# Mutating a nanobody against a putative type III secretion component

The starting design is a nanobody modelled with all three binding loops (CDRs) and some framework against a largely helical surface of a putative type III secretion component from Bradyrhizobium. All structures and outcomes here are computed, not measured.

Target: MRGVMRKPDPSDDPPQHRSGPIVGSDQRDLLCALAYVYVACGQCRRALALLRLVVRARPDDVEAIRIMAYAHLANKDGAAALAAIDRLDDLDTNPASEAPLLLLRSHALRLEGQMADARRRFDQFVVARSHGGRE

Starting design: EVQLLESGGGLVQPGGSLRLSCAASGFTDVFFYMYWVRQAPGKGPEWVSTIYGGIGPTYYADSVKGRFTISRDNSKNTLYLQMNSLRAEDTAVYYCAKGDFLRPGSGSDYRGQGTLVTVSS

Numbering is sequential along each chain, with no antibody scheme. Binder F31 rests on target Y36, V39 and Y70, binder Y52 and F101 meet target Y70 and L104, and binder Y35 hydrogen-bonds to target R129. Each mutation is made in the binder, starting from the best design so far, called the baseline.

## P57A

Q: True or false: the P57A mutant and the baseline are predicted to bind about equally?

A: False; the mutant is predicted to bind far better. In CDR2, proline rests on target A74, whereas alanine only grazes target H107. The pose shifts, and the backbone of binder V30 gains a hydrogen bond to target Y70. Removing proline's rigid ring may let the loop settle differently. P57A is carried forward.

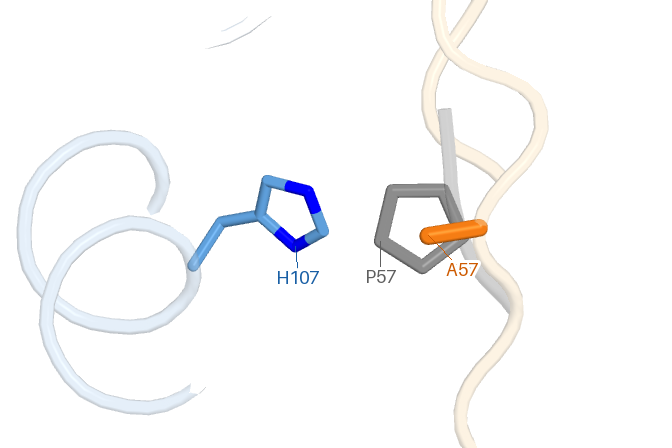
P57A near target H107, with the old binder overlaid on the new pose, the old side chain gray, the new orange and target residues blue. These views use one predicted model apiece and draw its polar contacts as dashes; the text counts only contacts that most of the models share.

## D29V+Y59E+S108Y+D109E

Q: Is predicted binding gained or reduced with D29V+Y59E+S108Y+D109E?

A: Greatly reduced. The pose shifts, binder position 29 leaves target Y36, and position 59 trades target H107, R110 and F122 for L111. Binder Y108 reaches target P100, and binder E109 keeps the salt bridge to target R129. The losses may outweigh the new packing, but no single mutation can be blamed. The baseline stays.

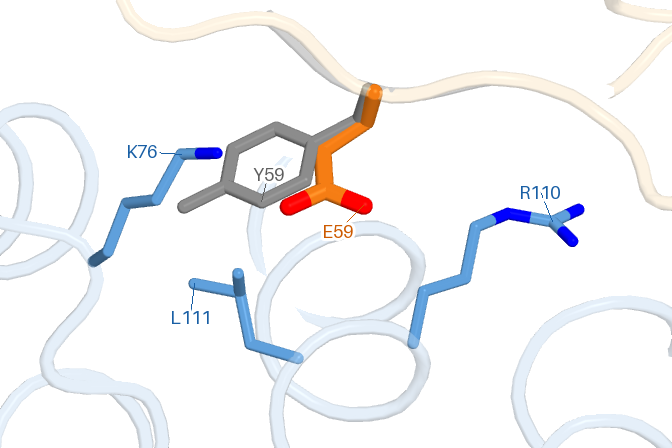
Y59E with target K76, R110 and L111, the old binder overlaid on the new pose.

## V30I+Y52I

Q: How does V30I+Y52I compare with the baseline in predicted affinity?

A: It far outperforms the baseline. In CDR1, I30 keeps valine's contacts with target A40 and Y70, adding packing against target Y36 and V39 and a backbone hydrogen bond to Y36. In CDR2, I52 gives up a hydrogen bond to the target backbone but still lies against target L103 and H107. Branched hydrocarbon plausibly suits these largely nonpolar patches. Both mutations are kept, sharing the credit.

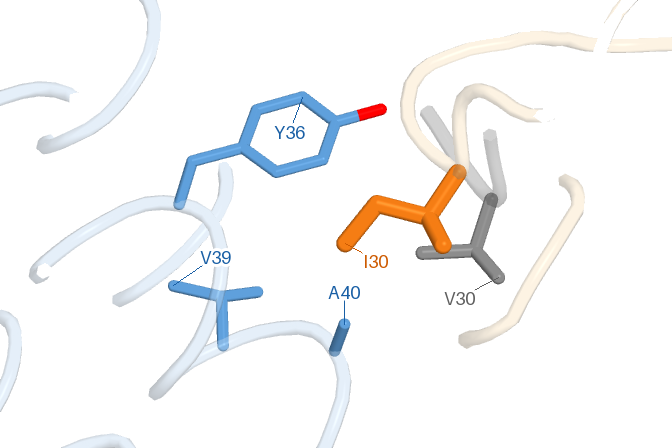
V30I beside target Y36, V39 and A40.

## D29S+I55L+L102V+S106P

Q: How would binding shift if the binder took on D29S+I55L+L102V+S106P?

A: It is predicted to strengthen. Binder L55 stays on target Y70, L73 and A74 but leaves H107. The shorter binder V102 leaves target Y36 and sits against E63, R66 and I67, while neighbouring binder R103 gains a salt bridge to target E63, a possible source of the improvement. Binder positions 29 and 106 make little or no contact before or after. All four mutations join the baseline.

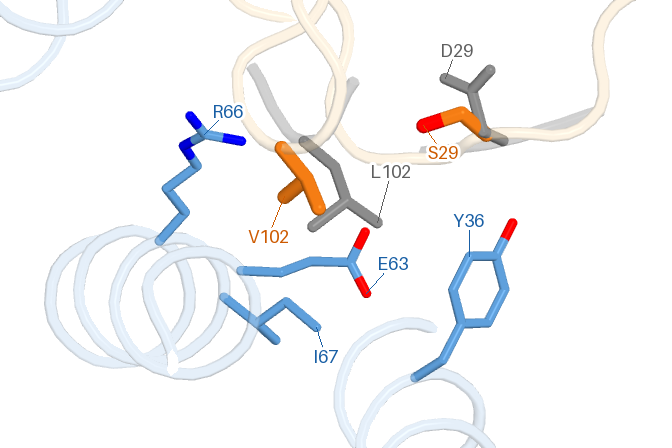
L102V and D29S with target Y36, E63, R66 and I67.

## V102E

Q: What does V102E do to predicted affinity?

A: It reduces it sharply. This CDR3 position keeps its backbone hydrogen bond to target R66 but trades packing against target E63, R66 and I67 for Y36. A carboxylate probably fits poorly between the target's acidic E63 and nonpolar I67. Valine stays.

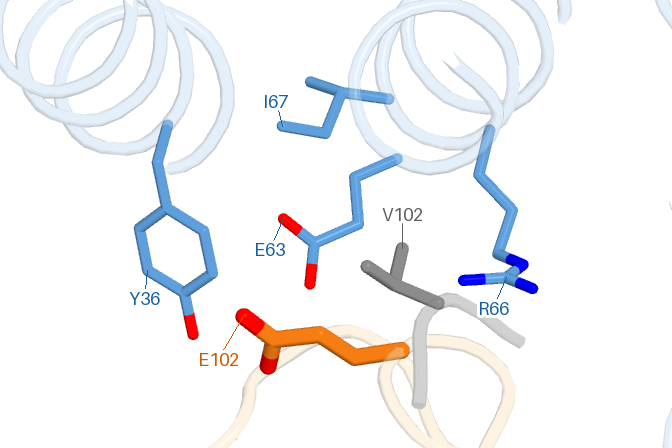
V102E among target Y36, E63, R66 and I67.

## Y33R+Y35G

Q: Is predicted binding impaired by Y33R+Y35G?

A: Yes, severely. In the baseline, both CDR1 tyrosines hydrogen-bond to target R129, and Y33 also covers target P100, L103 and F125. The mutant cannot be placed reliably, so its contacts are unknown. The new arginine may repel target R129, and glycine has no side chain to replace a ring. The pair is dropped.

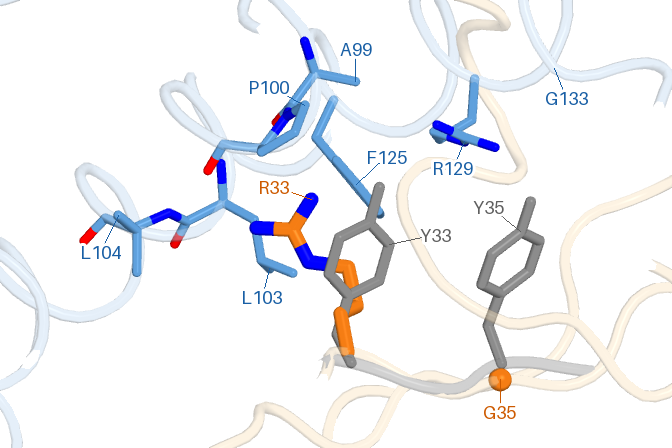
Y33R+Y35G overlaid on the earlier pose, near target P100, L103, F125 and R129.

## F31R+Y59G

Q: True or false: F31R+Y59G and the baseline are expected to bind about equally?

A: False; the mutant is expected to bind far worse. Binder F31 normally nestles against target Y36, I67 and Y70, and binder Y59 against target L103, R110 and F122. No dependable pose emerges for the mutant. Putting charge into a hydrophobic patch while removing a second ring is a plausible cause. Neither mutation is kept.

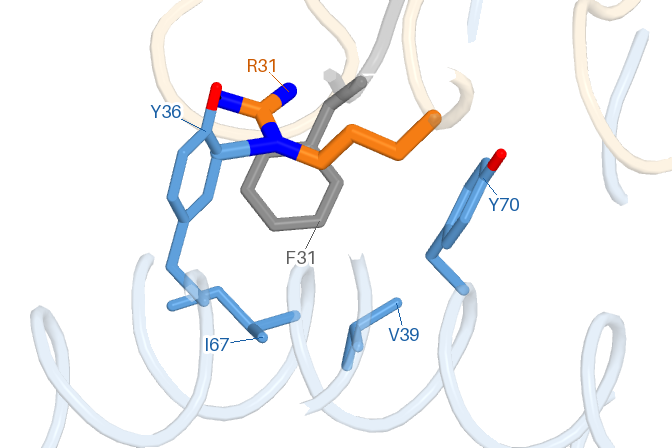
F31R with target Y36, V39, I67 and Y70.

## T28F+Y33K+T58W+P104E

Q: Is modelled binding gained or reduced with T28F+Y33K+T58W+P104E?

A: Reduced, by a wide margin. In the baseline, binder T28 and T58 make backbone hydrogen bonds to target Y36 and R110 respectively, binder Y33 bonds to target R129, and binder P104 lies against target R66, A96 and S97. With all three loops altered and the new pose uncertain, the cause cannot be assigned. The baseline stands.

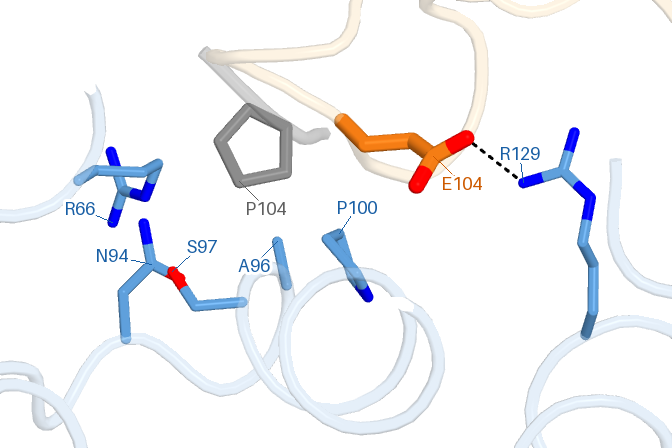
P104E near target R66, N94, A96 and S97.

## D109K

Q: How does the D109K mutant compare with the baseline in computed affinity?

A: It falls short. The CDR3 aspartate forms a salt bridge with target R129, whereas lysine touches target G132 instead. Binder Y33 also loses its hydrogen bond to that arginine. Reversing the charge probably turns an attraction into a repulsion, and aspartate stays.

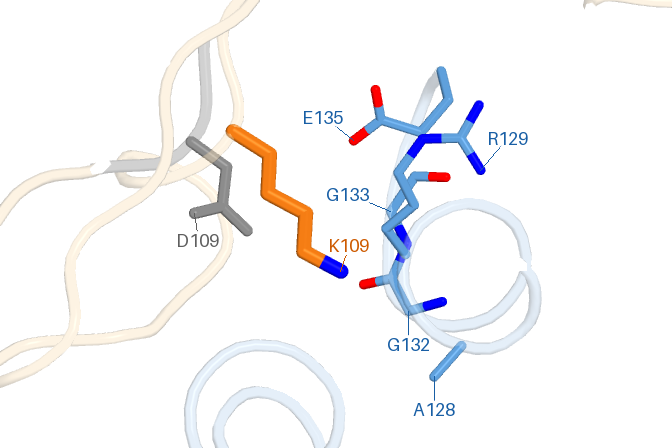
D109K near target R129 and G132.

## I30V+Y59D

Q: How would binding shift with I30V+Y59D?

A: It is predicted to stay about the same. Binder V30 retains only target A40, and binder D59 merely brushes target R110 and L111, giving up the tyrosine's packing. The pose moves, however, and binder F31 trades target I67 and Y70 for V37 and A40. That rearrangement may compensate, so lost contacts need not mean lower predicted affinity. The baseline is unchanged.

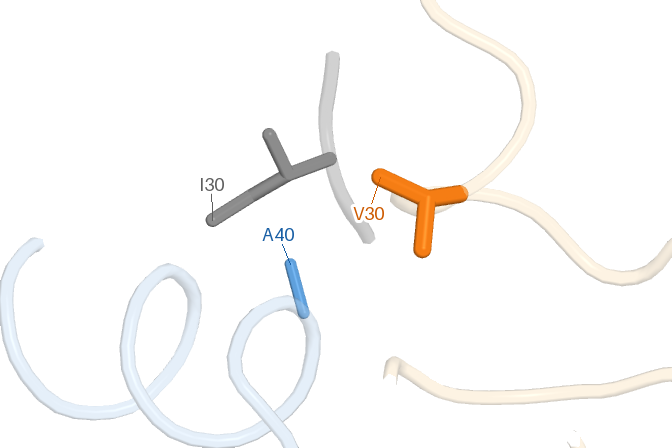
I30V beside target A40, the old binder overlaid on the new pose.

## I52Y+D109Q

Q: What does I52Y+D109Q do to expected affinity?

A: It lowers it greatly. Binder I52 had fitted against target L103 and H107, and binder D109 had paired with target R129; the mutant has no trustworthy pose. Neutral glutamine cannot form that salt bridge. Tyrosine was accommodated at position 52 earlier, so its bulk alone is a doubtful explanation. Both mutations are set aside.

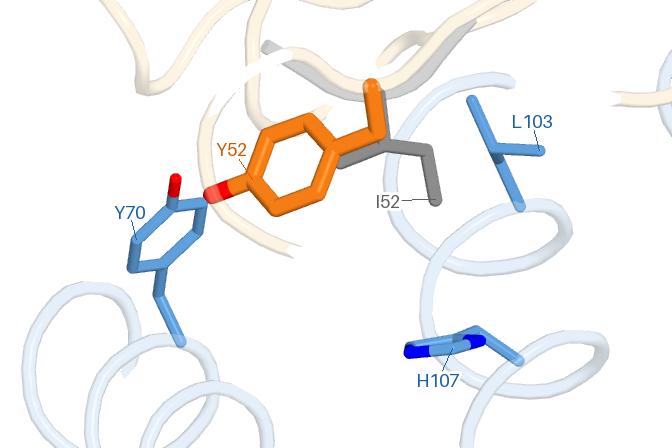
I52Y overlaid on the earlier pose, with target Y70, L103 and H107.

## Y33R+Y35L

Q: Is computed binding impaired by Y33R+Y35L?

A: Yes, heavily, and the mutant's placement is uncertain. Leucine offers more bulk than glycine at binder position 35, but cannot replace tyrosine's hydrogen bond to target R129. Both mutants at this pair of positions share Y33R, which makes it a suspect without isolating it. The tyrosines stay.

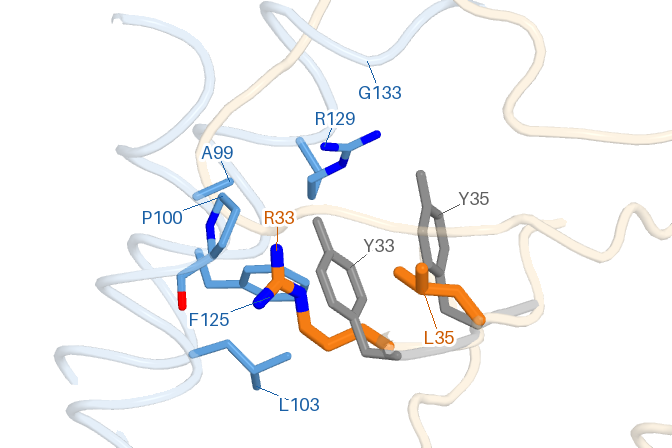
Y33R+Y35L overlaid on the earlier pose, near target P100, L103, F125 and R129.

## D100G

Q: True or false: D100G and the baseline have about equal predicted affinity?

A: False; the mutant is predicted to bind worse. Either residue at this CDR3 position only skims target P100, so direct contacts do not explain the result. Binder T28 and I30 lose their hold on target Y36, perhaps an indirect effect of glycine's flexibility. Aspartate is retained.

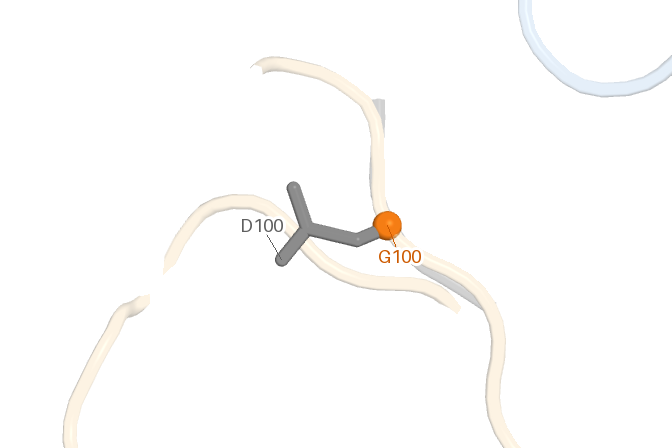
D100G, with no target residue near enough to be drawn.

## Y35A+D100M+V102N+Y110W

Q: Is predicted binding gained or reduced with Y35A+D100M+V102N+Y110W?

A: Much reduced. Binder A35 loses the hydrogen bond to target R129. Binder N102 keeps its backbone bond to target R66 but loses valine's packing against target E63, R66 and I67. Binder positions 100 and 110 still contribute little or no contact. The losses at 35 and 102 are likely contributors, though changes in loop shape could matter too. None is carried forward.

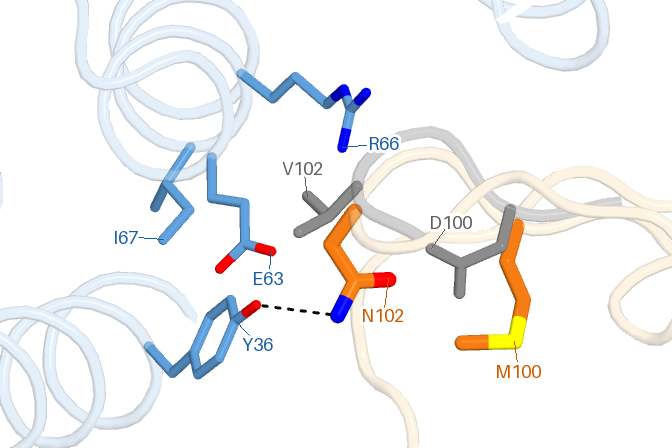
V102N and D100M with target Y36, E63, R66 and I67.

## I30M+F31E

Q: How does I30M+F31E compare with the baseline in modelled affinity?

A: It falls far short. Together, binder I30 and F31 cover target Y36, V39, A40, I67 and Y70, and their replacements yield no reliable pose. Burying glutamate on this nonpolar surface is probably costly, and flexible methionine may fit less snugly than isoleucine. The baseline holds.

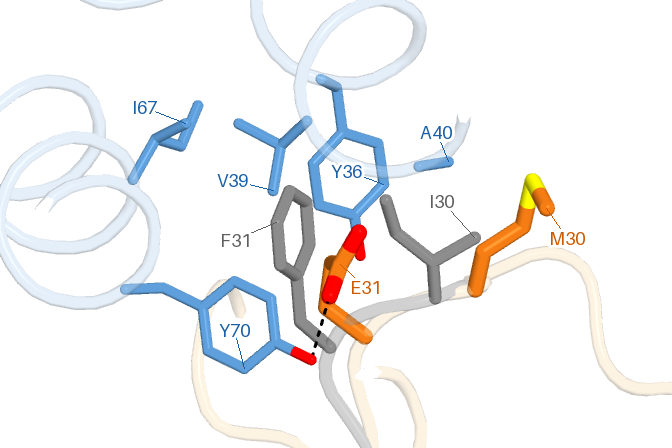
F31E and I30M with target Y36, V39, A40, I67 and Y70.

## Y59V+V102W

Q: How would binding shift if the binder took on Y59V+V102W?

A: It is predicted to weaken greatly. Binder V59 still meets target R110 and F122 but loses L103 and the hydrogen bond to the H107 backbone. Binder W102 keeps its backbone bond to target R66 but packs only against target I67. Tryptophan may be too large here, although its effect is not separated from that of Y59V. Neither is kept.

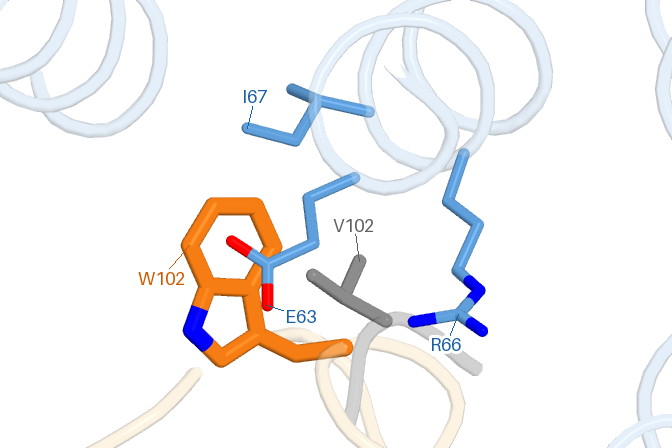
V102W beside target E63, R66 and I67.

## What the target wants from a binder

The best design carries D29S+V30I+Y52I+I55L+P57A+L102V+S106P. It is predicted to bind far better than the start, with a confidently modelled interface.

Final design: EVQLLESGGGLVQPGGSLRLSCAASGFTSIFFYMYWVRQAPGKGPEWVSTIIGGLGATYYADSVKGRFTISRDNSKNTLYLQMNSLRAEDTAVYYCAKGDFVRPGPGSDYRGQGTLVTVSS

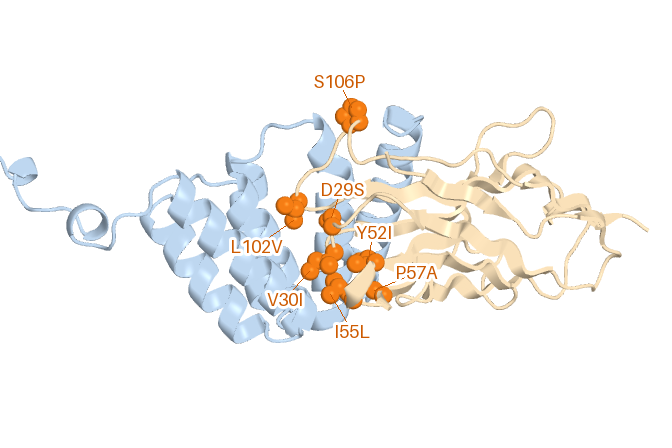
The final complex, with the target pale blue, the binder pale orange and side chains that differ from the start as orange spheres.

The predictions favor hydrophobic side chains at binder positions 30 and 31, against the patch around target Y36 and Y70, with binder F101 covering target Y70 through to L103 and L104. In CDR2 they favor alanine over proline at 57, with aliphatic residues at 52 and 55 supported only in combination with other mutations. Binder Y59 packs broadly, yet appears replaceable in one shifted pose.

Around target R129, the predictions favor tyrosines at binder positions 33 and 35 and an acid at 109. Near target E63 and I67, they favor a compact nonpolar residue at binder position 102, beside the salt-bridging R103.

They argue against glutamate at binder position 102, lysine at 109 and glycine at 100, each tested alone. Combined mutants also caution against charge at binder position 31, positive charge at 33, and polar or very bulky residues at 102.